User: A tryptophan sits among the acidic residues of a helical patch on my target, a DUF2750 domain-containing protein from Vibrio. What does a nanobody need to fit there?

Target: MSKLTSDIQANLDLFVAETKKNSLVWGLRNEEGWLSCDSTEFENSEVMPFWSAKEDAQAHNVEEWADFEVLEIPLDIFVEDWLLTLSEDGVLVGTNWNAQLEGKEVEPSDLAKMYLD

Starting nanobody: DVQLVESGGGLVQAGGSLRLSCAASGFDSSRYAMYWGRQAPGKGREWVSGITRSGSRAYYASSVKGRFTISRDNAKNTLYLQMNNLKPEDTALYYCATSRFFLFGVLEYFEYWGQGTQVTVSS

In silico complex, binder last:
């Protein structure tokens, strides 16, 4: 059962908490690459969405995204490799976007700080 | 001109060792995850080992864990595979590959590949 709601800040908080608990991040990929979208908040910016639960990523395997598959990413690799690369590419991170594709767009460096103790 | 050039293959007896190299040119390989894959005659491609862009984490297929060691020298744009205690089933064409994001256990979606270097292990 999905825990995602219309409260996009709570969905971000859930992303951090669940990824810490399970040590996994979930993304969508097809033959051409990882899913990315145009930012709704910033012109000329891309956002790559990720989820903290497999079923929440799978909810988007429909319609124009039906050819994407859900792939797991170990959390340590996500933080140490993926966020660095996304920051270099100027790509934002979408965290736990709900079924209506509503959610936070976070700078990779800001997201990485949320994993520091 | 992106190039990945593998070297260090050859004929070796079972139990022996080889060290493979993959020289990258035409791009900054320190911004990429790097991998070794292999393809035995008549078989599909197999993911062998991968290493994160910094070299901080290395991963291995279960068939080679404990015998093979992946490493990289980002200053030289070079990837290595130290292969110890080689077995006849390690016989394959070994190739290196890159991706912008680390991919564990998955061979598709790599951006660049080399042509490979042959490793033949006699019994």

Reply: All structures and outcomes here are computed, and none is confirmed by experiment. Numbering runs sequentially along each chain, without an antibody scheme. Each step changes binder residues and is compared with the baseline, the best design so far.

User: The first step puts aspartate in place of Arg57, methionine in place of Phe101 and asparagine in place of Tyr109. On the target, Arg57 pairs with Asp76 and Glu80, Phe101 touches Trp34, Trp82, Thr85 and Leu86, and Tyr109 meets Arg29. Is predicted binding tighter or looser?

Reply: Far looser, with no reliable pose predicted. Aspartate may repel the target's acids, but the three effects cannot be separated.

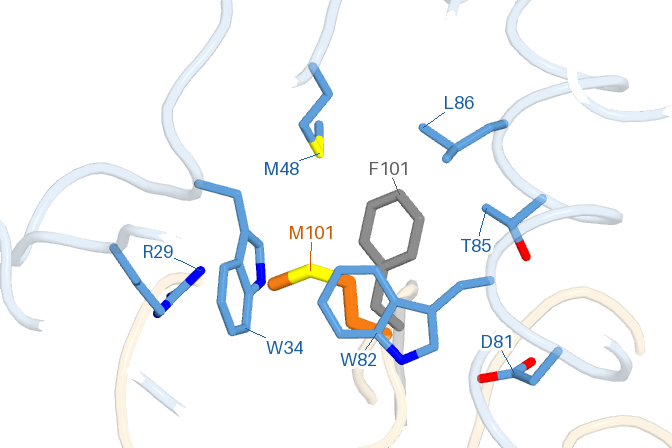
Methionine (orange) in place of Phe101 (gray), overlaid on the earlier pose, with target residues (blue) including Trp34 and Trp82. Here and below, any dashes link polar atoms that lie close in one sampled model; only those that persist from model to model count as bonds in the text.

User: Take lysine in place of Arg31, lysine in place of Arg57 and glycine in place of Arg100. Arg31 pairs with target Glu88, and Arg100 with Glu88 and Asp89. Is affinity expected to rise or fall?

Reply: It is expected to fall. Lys57 keeps both salt bridges, but Lys31 and Gly100 make none, which probably explains the loss.

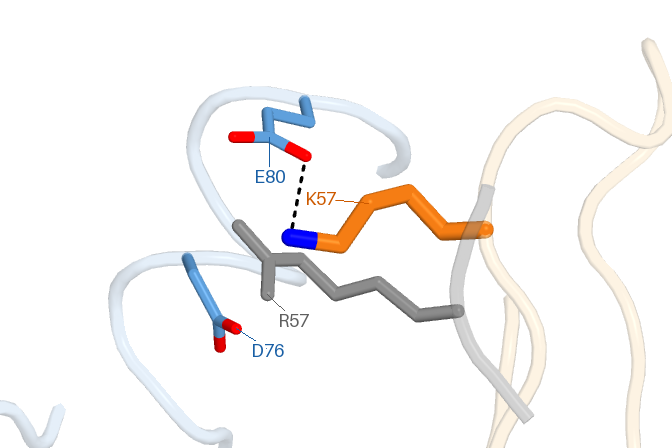
Lysine in place of Arg57, beside target Asp76 and Glu80.

User: Does serine in place of Phe101, the ring against target Trp34 and Trp82, weaken the modelled interaction?

Reply: Yes, greatly, and no dependable pose emerges. Small, polar serine presumably cannot fill that hydrophobic pocket.

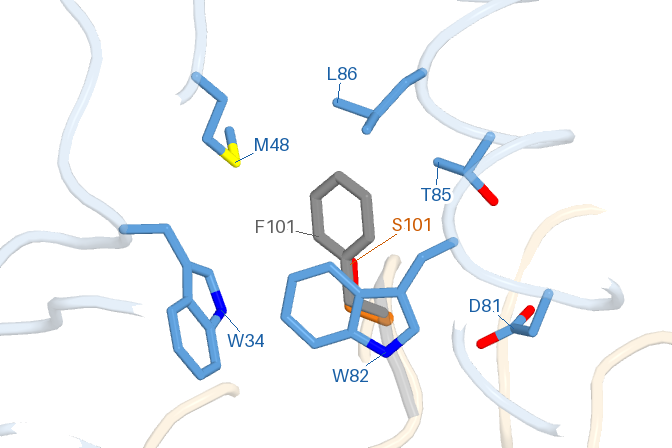
Serine in place of Phe101, overlaid on the earlier pose near target Trp34, Trp82 and Leu86.

User: Does isoleucine in place of Thr52, which has no lasting contact, improve predicted binding?

Reply: Yes, predicted binding goes up, making this the baseline. Ile52 rests against target Asp81, and binder Arg53 gains a backbone hydrogen bond to that residue. The larger side chain probably fills a gap.

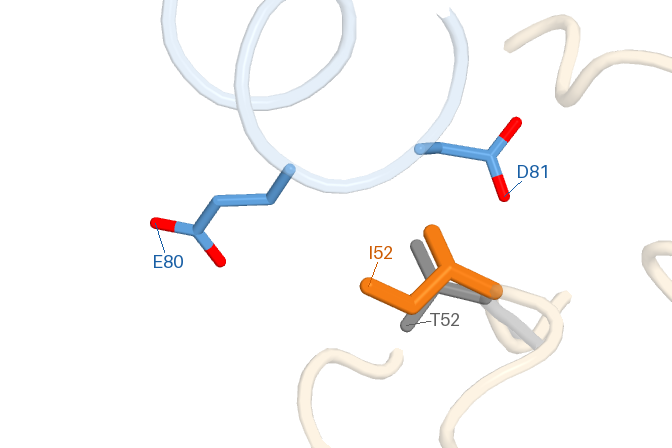
Isoleucine in place of Thr52, beside target Glu80 and Asp81.

User: Phe102 touches target Ile77 and Asp81, with backbone hydrogen bonds to Asp81 and Trp82. Is computed binding impaired by isoleucine in place of Phe102?

Reply: Yes, the computed loss is large. The Ile77 contact and the Asp81 hydrogen bond disappear. A branched side chain may fit here less well than a flat ring.

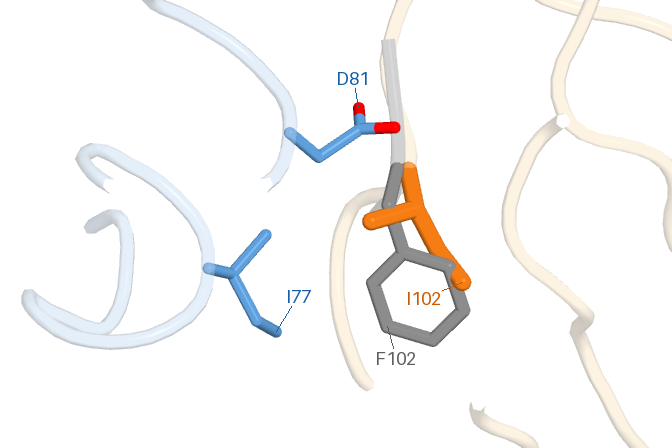
Isoleucine in place of Phe102, beside target Ile77 and Asp81.

User: Consider glutamine in place of Ile52, tryptophan in place of Phe101 and tyrosine in place of Phe102. The originals cover target Asp81, Ile77 and the pocket, now including Met48. Is the predicted hold tighter or looser?

Reply: Much looser, and the predicted placement is uncertain. Bigger, more polar rings may not fit, though losing Ile52 could also matter.

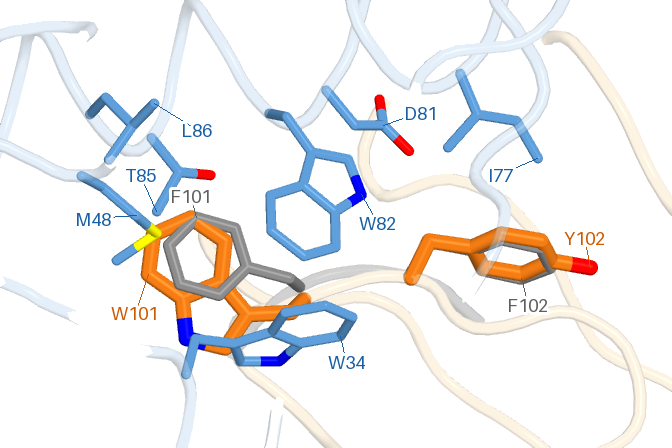
Tryptophan in place of Phe101 and tyrosine in place of Phe102, near target Trp34, Ile77 and Trp82.

User: Assess methionine in place of Arg53, lysine in place of Phe101 and tryptophan in place of Leu103. Arg53 contacts target Asp81, Leu84, Thr85 and Glu88, while the other two share Trp34.

Reply: Affinity is expected to drop sharply, and no trustworthy pose forms. Burying lysine's charge in the pocket is one plausible cause.

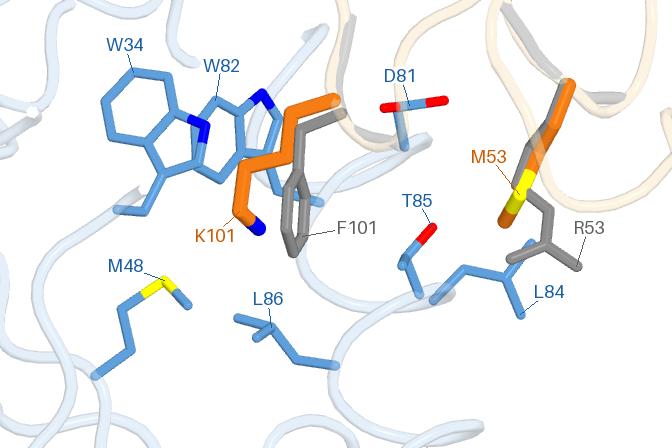
Lysine in place of Phe101 and methionine in place of Arg53, overlaid on the earlier pose near target Trp82 and Leu84.

User: Next come histidine in place of Arg31, asparagine in place of Arg57 and glutamine in place of Arg100. All three arginines pair with target acids. Does the modelled interaction weaken?

Reply: Yes, it is modelled as weaker. His31 only grazes target Glu88, while Asn57 and Gln100 hydrogen-bond to target Glu80 and Asp89 respectively. Losing so much positive charge probably hurts on this acidic surface.

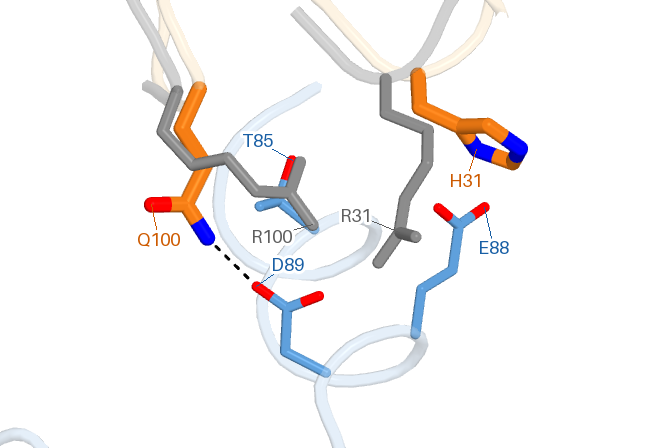
Glutamine in place of Arg100 and histidine in place of Arg31, near target Thr85, Glu88 and Asp89.

User: What about leucine in place of Arg53, threonine in place of Ser54 and lysine in place of Arg57? The arginines bridge to target Glu88, Asp76 and Glu80; Ser54 has no stable partner. Better predicted binding?

Reply: Yes, predicted binding rises, and all three join the baseline. Leu53 lies against target Asp81 and Leu84, Thr54 brushes Leu84, and Lys57 keeps both bridges. Nonpolar packing may serve position 53 better than charge, but that change is not isolated.

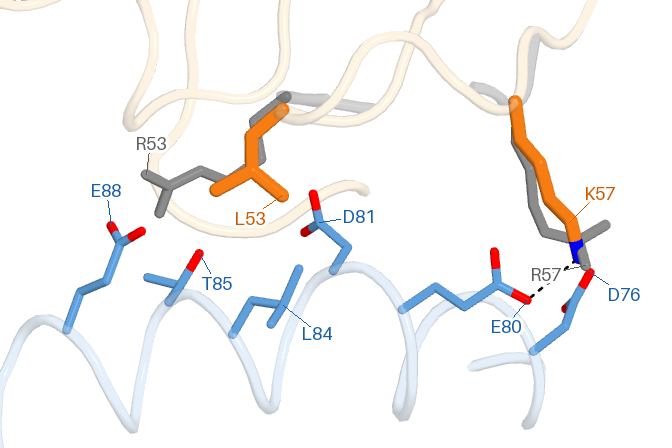
Leucine in place of Arg53 and lysine in place of Arg57, near target Asp76, Glu80, Asp81 and Leu84.

User: Now threonine in place of Ser56, isoleucine in place of Phe102 and tryptophan in place of Tyr109. On the target, Ser56 grazes Glu80, Phe102 covers Ile77 and Asp81, and Tyr109 contacts Arg29 and Glu69. Is predicted binding impaired?

Reply: Yes, severely in the prediction. Trp109 adds target Leu71 and Ile102 keeps its predecessor's contacts, but binder Arg31, Ile52 and Leu53 lose interactions. Ile102 is the main suspect, since it is also costly alone.

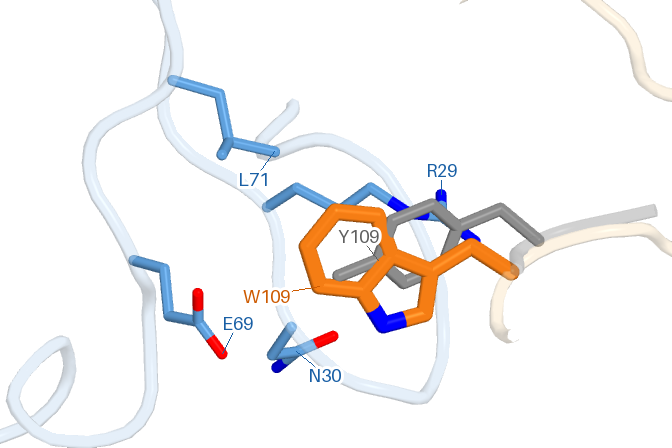
Tryptophan in place of Tyr109, beside target Arg29, Glu69 and Leu71.

User: Try serine in place of Arg31, methionine in place of Tyr59 and leucine in place of Phe101. Arg31 pairs with target Glu88 and Asp89, Tyr59 touches Ile77, and Phe101 fills the pocket. Tighter or looser in the prediction?

Reply: It is predicted to be far looser. Ser31 makes no salt bridges, Met59 leaves target Ile77, and Leu101 misses target Met48 and Leu86. Each loss may contribute.

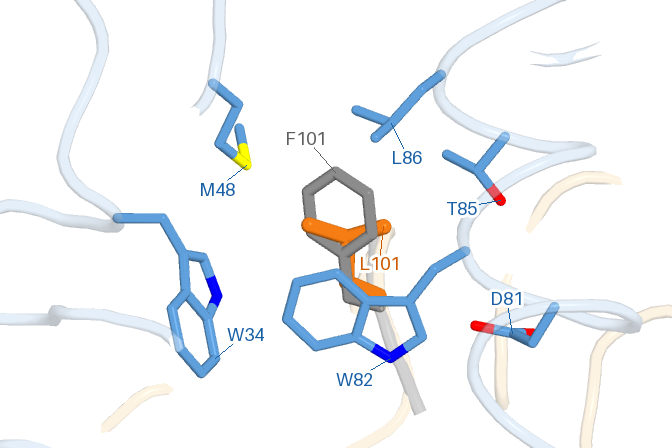
Leucine in place of Phe101, among target Trp34, Met48, Trp82 and Leu86.

User: Is proline in place of Phe104, which only skims target Ile77, expected to gain or lose affinity?

Reply: A gain is expected, and the baseline takes it. Pro104 nestles against target Pro74 and Ile77, and binder Leu103 reaches target Trp82. Proline may hold the loop in a suitable shape.

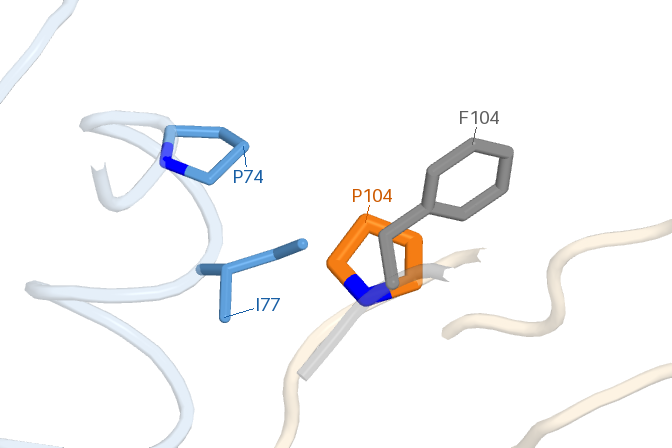
Proline in place of Phe104, beside target Pro74 and Ile77.

User: Does serine in place of Val106, which has no regular target partner, weaken the modelled interaction?

Reply: No, the modelled interaction is essentially unaffected, so the baseline keeps valine. Serine finds no partner either, which probably explains the tolerance.

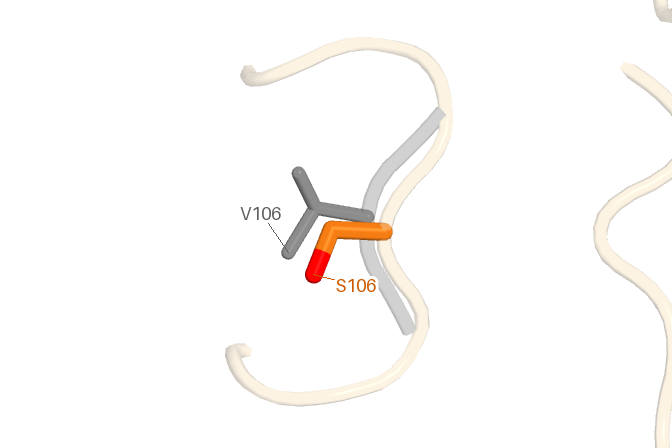
Serine in place of Val106, with no target residue close enough to draw.

User: Take histidine in place of Arg31, tyrosine in place of Ala33 and histidine in place of Leu103. On the target, Arg31 pairs with Glu88, Ala33 grazes Asp81, and Leu103 touches Trp34, Ile73 and Trp82. Is computed binding better?

Reply: No, it is computed to be far worse. His31 trades the salt bridge for a hydrogen bond, and Tyr33 has no lasting contact. His103 bonds to the backbone of target Glu72 but loses Ile73. Packing also suffers at binder positions 52, 53 and 57, perhaps through crowding by tyrosine.

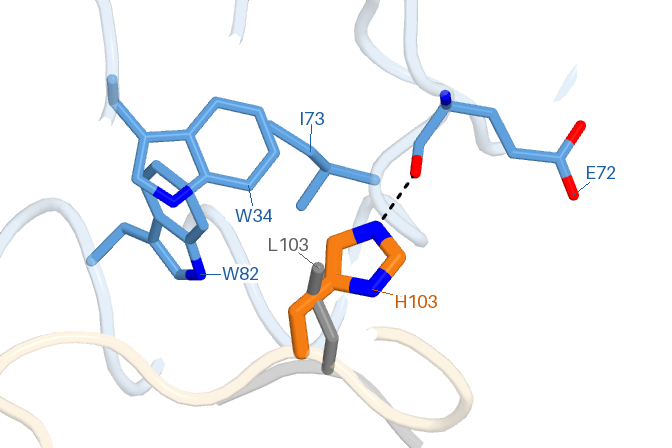
Histidine in place of Leu103, among target Trp34, Glu72, Ile73 and Trp82.

User: Is predicted binding impaired by leucine in place of Phe101, the pocket residue, on its own?

Reply: Yes, predicted binding is impaired. Leucine keeps target Trp34, Trp82 and Thr85 but misses Met48 and Leu86, suggesting that the pocket needs the ring's reach as well as its hydrophobicity.

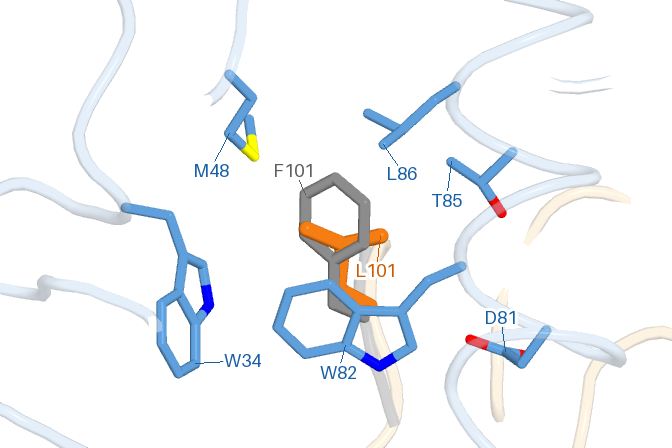
Leucine in place of Phe101, near target Met48, Trp82, Thr85 and Leu86.

User: With threonine in place of Asp28, which lacks a consistent target contact, is modelled binding tighter or looser?

Reply: Neither; it is modelled as about equal, and the baseline stands. Thr28 also stays clear of the target. Binder Arg31 gains a bridge to target Asp89, without evident benefit.

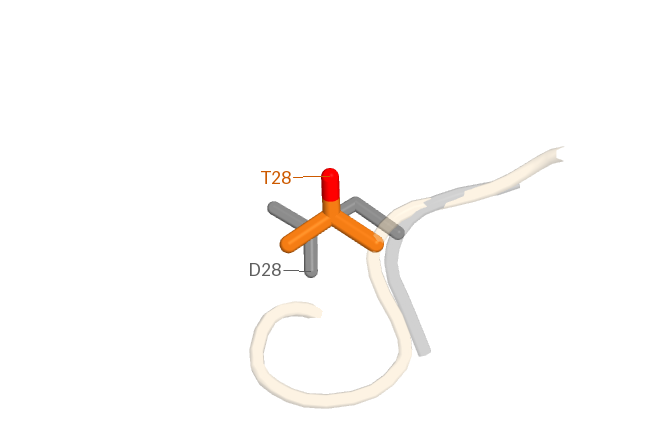
Threonine in place of Asp28, with no target residue near enough to show.

User: Assess threonine in place of Lys57, phenylalanine in place of Leu103 and valine in place of Leu107. Lys57 pairs with target Asp76 and Glu80, Leu103 touches target Trp34, Ile73 and Trp82, and Leu107 has no stable partner.

Reply: Affinity is expected to increase, and all three are kept. Thr57 hydrogen-bonds to target Glu80, Phe103 lies against target Trp34 and Leu71, and Val107 stays clear. Aromatic packing may help, but several interactions are lost, so the contacts do not fully explain the gain.

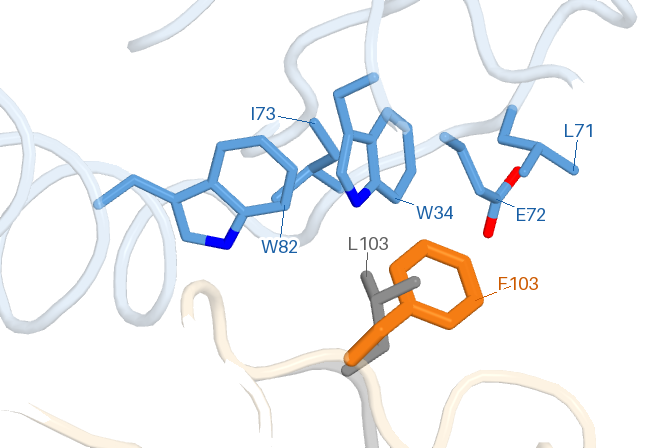
Phenylalanine in place of Leu103, near target Trp34, Leu71 and Trp82.

User: Which design comes out best overall?

Reply: That latest baseline, predicted to bind far better than the start. It carries Ile52, Leu53, Thr54, Thr57, Phe103, Pro104 and Val107.

Final nanobody: DVQLVESGGGLVQAGGSLRLSCAASGFDSSRYAMYWGRQAPGKGREWVSGIILTGSTAYYASSVKGRFTISRDNAKNTLYLQMNNLKPEDTALYYCATSRFFFPGVVEYFEYWGQGTQVTVSS

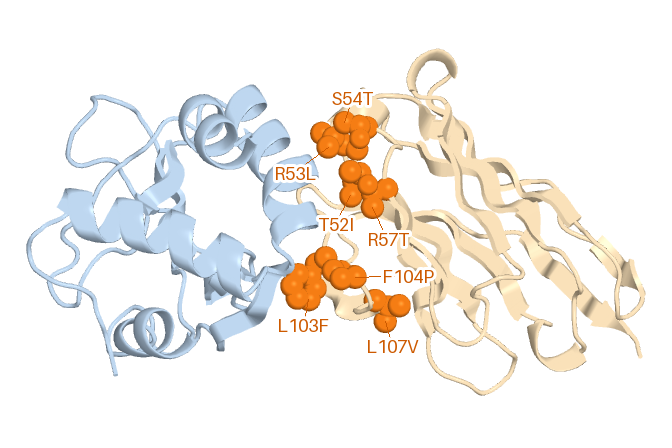
The final complex, with the target pale blue, the binder pale orange and side chains that differ from the start as orange spheres.

User: So what does this target want from a binder?

Reply: The predictions favor a hydrophobic core in the binder's CDR3 loop. Phe101 fills the pocket around target Met48, Trp82 and Leu86, Phe102 covers target Ile77 and Asp81, and Pro104 also meets Ile77. Single changes support all three, along with Ile52 in CDR2. Leu53 and Phe103 appear to extend the packing, though their support comes only from combined changes.

At the rim, the predictions favor keeping binder Arg31 and Arg100 near target Glu88 and Asp89, and Tyr59 and Tyr109 against the surface, again on combined evidence. Binder position 57 accepts lysine or threonine facing target Glu80, so a salt bridge there seems optional. They argue against shrinking Phe101 or making it polar, putting isoleucine in place of Phe102, and removing several rim arginines at once.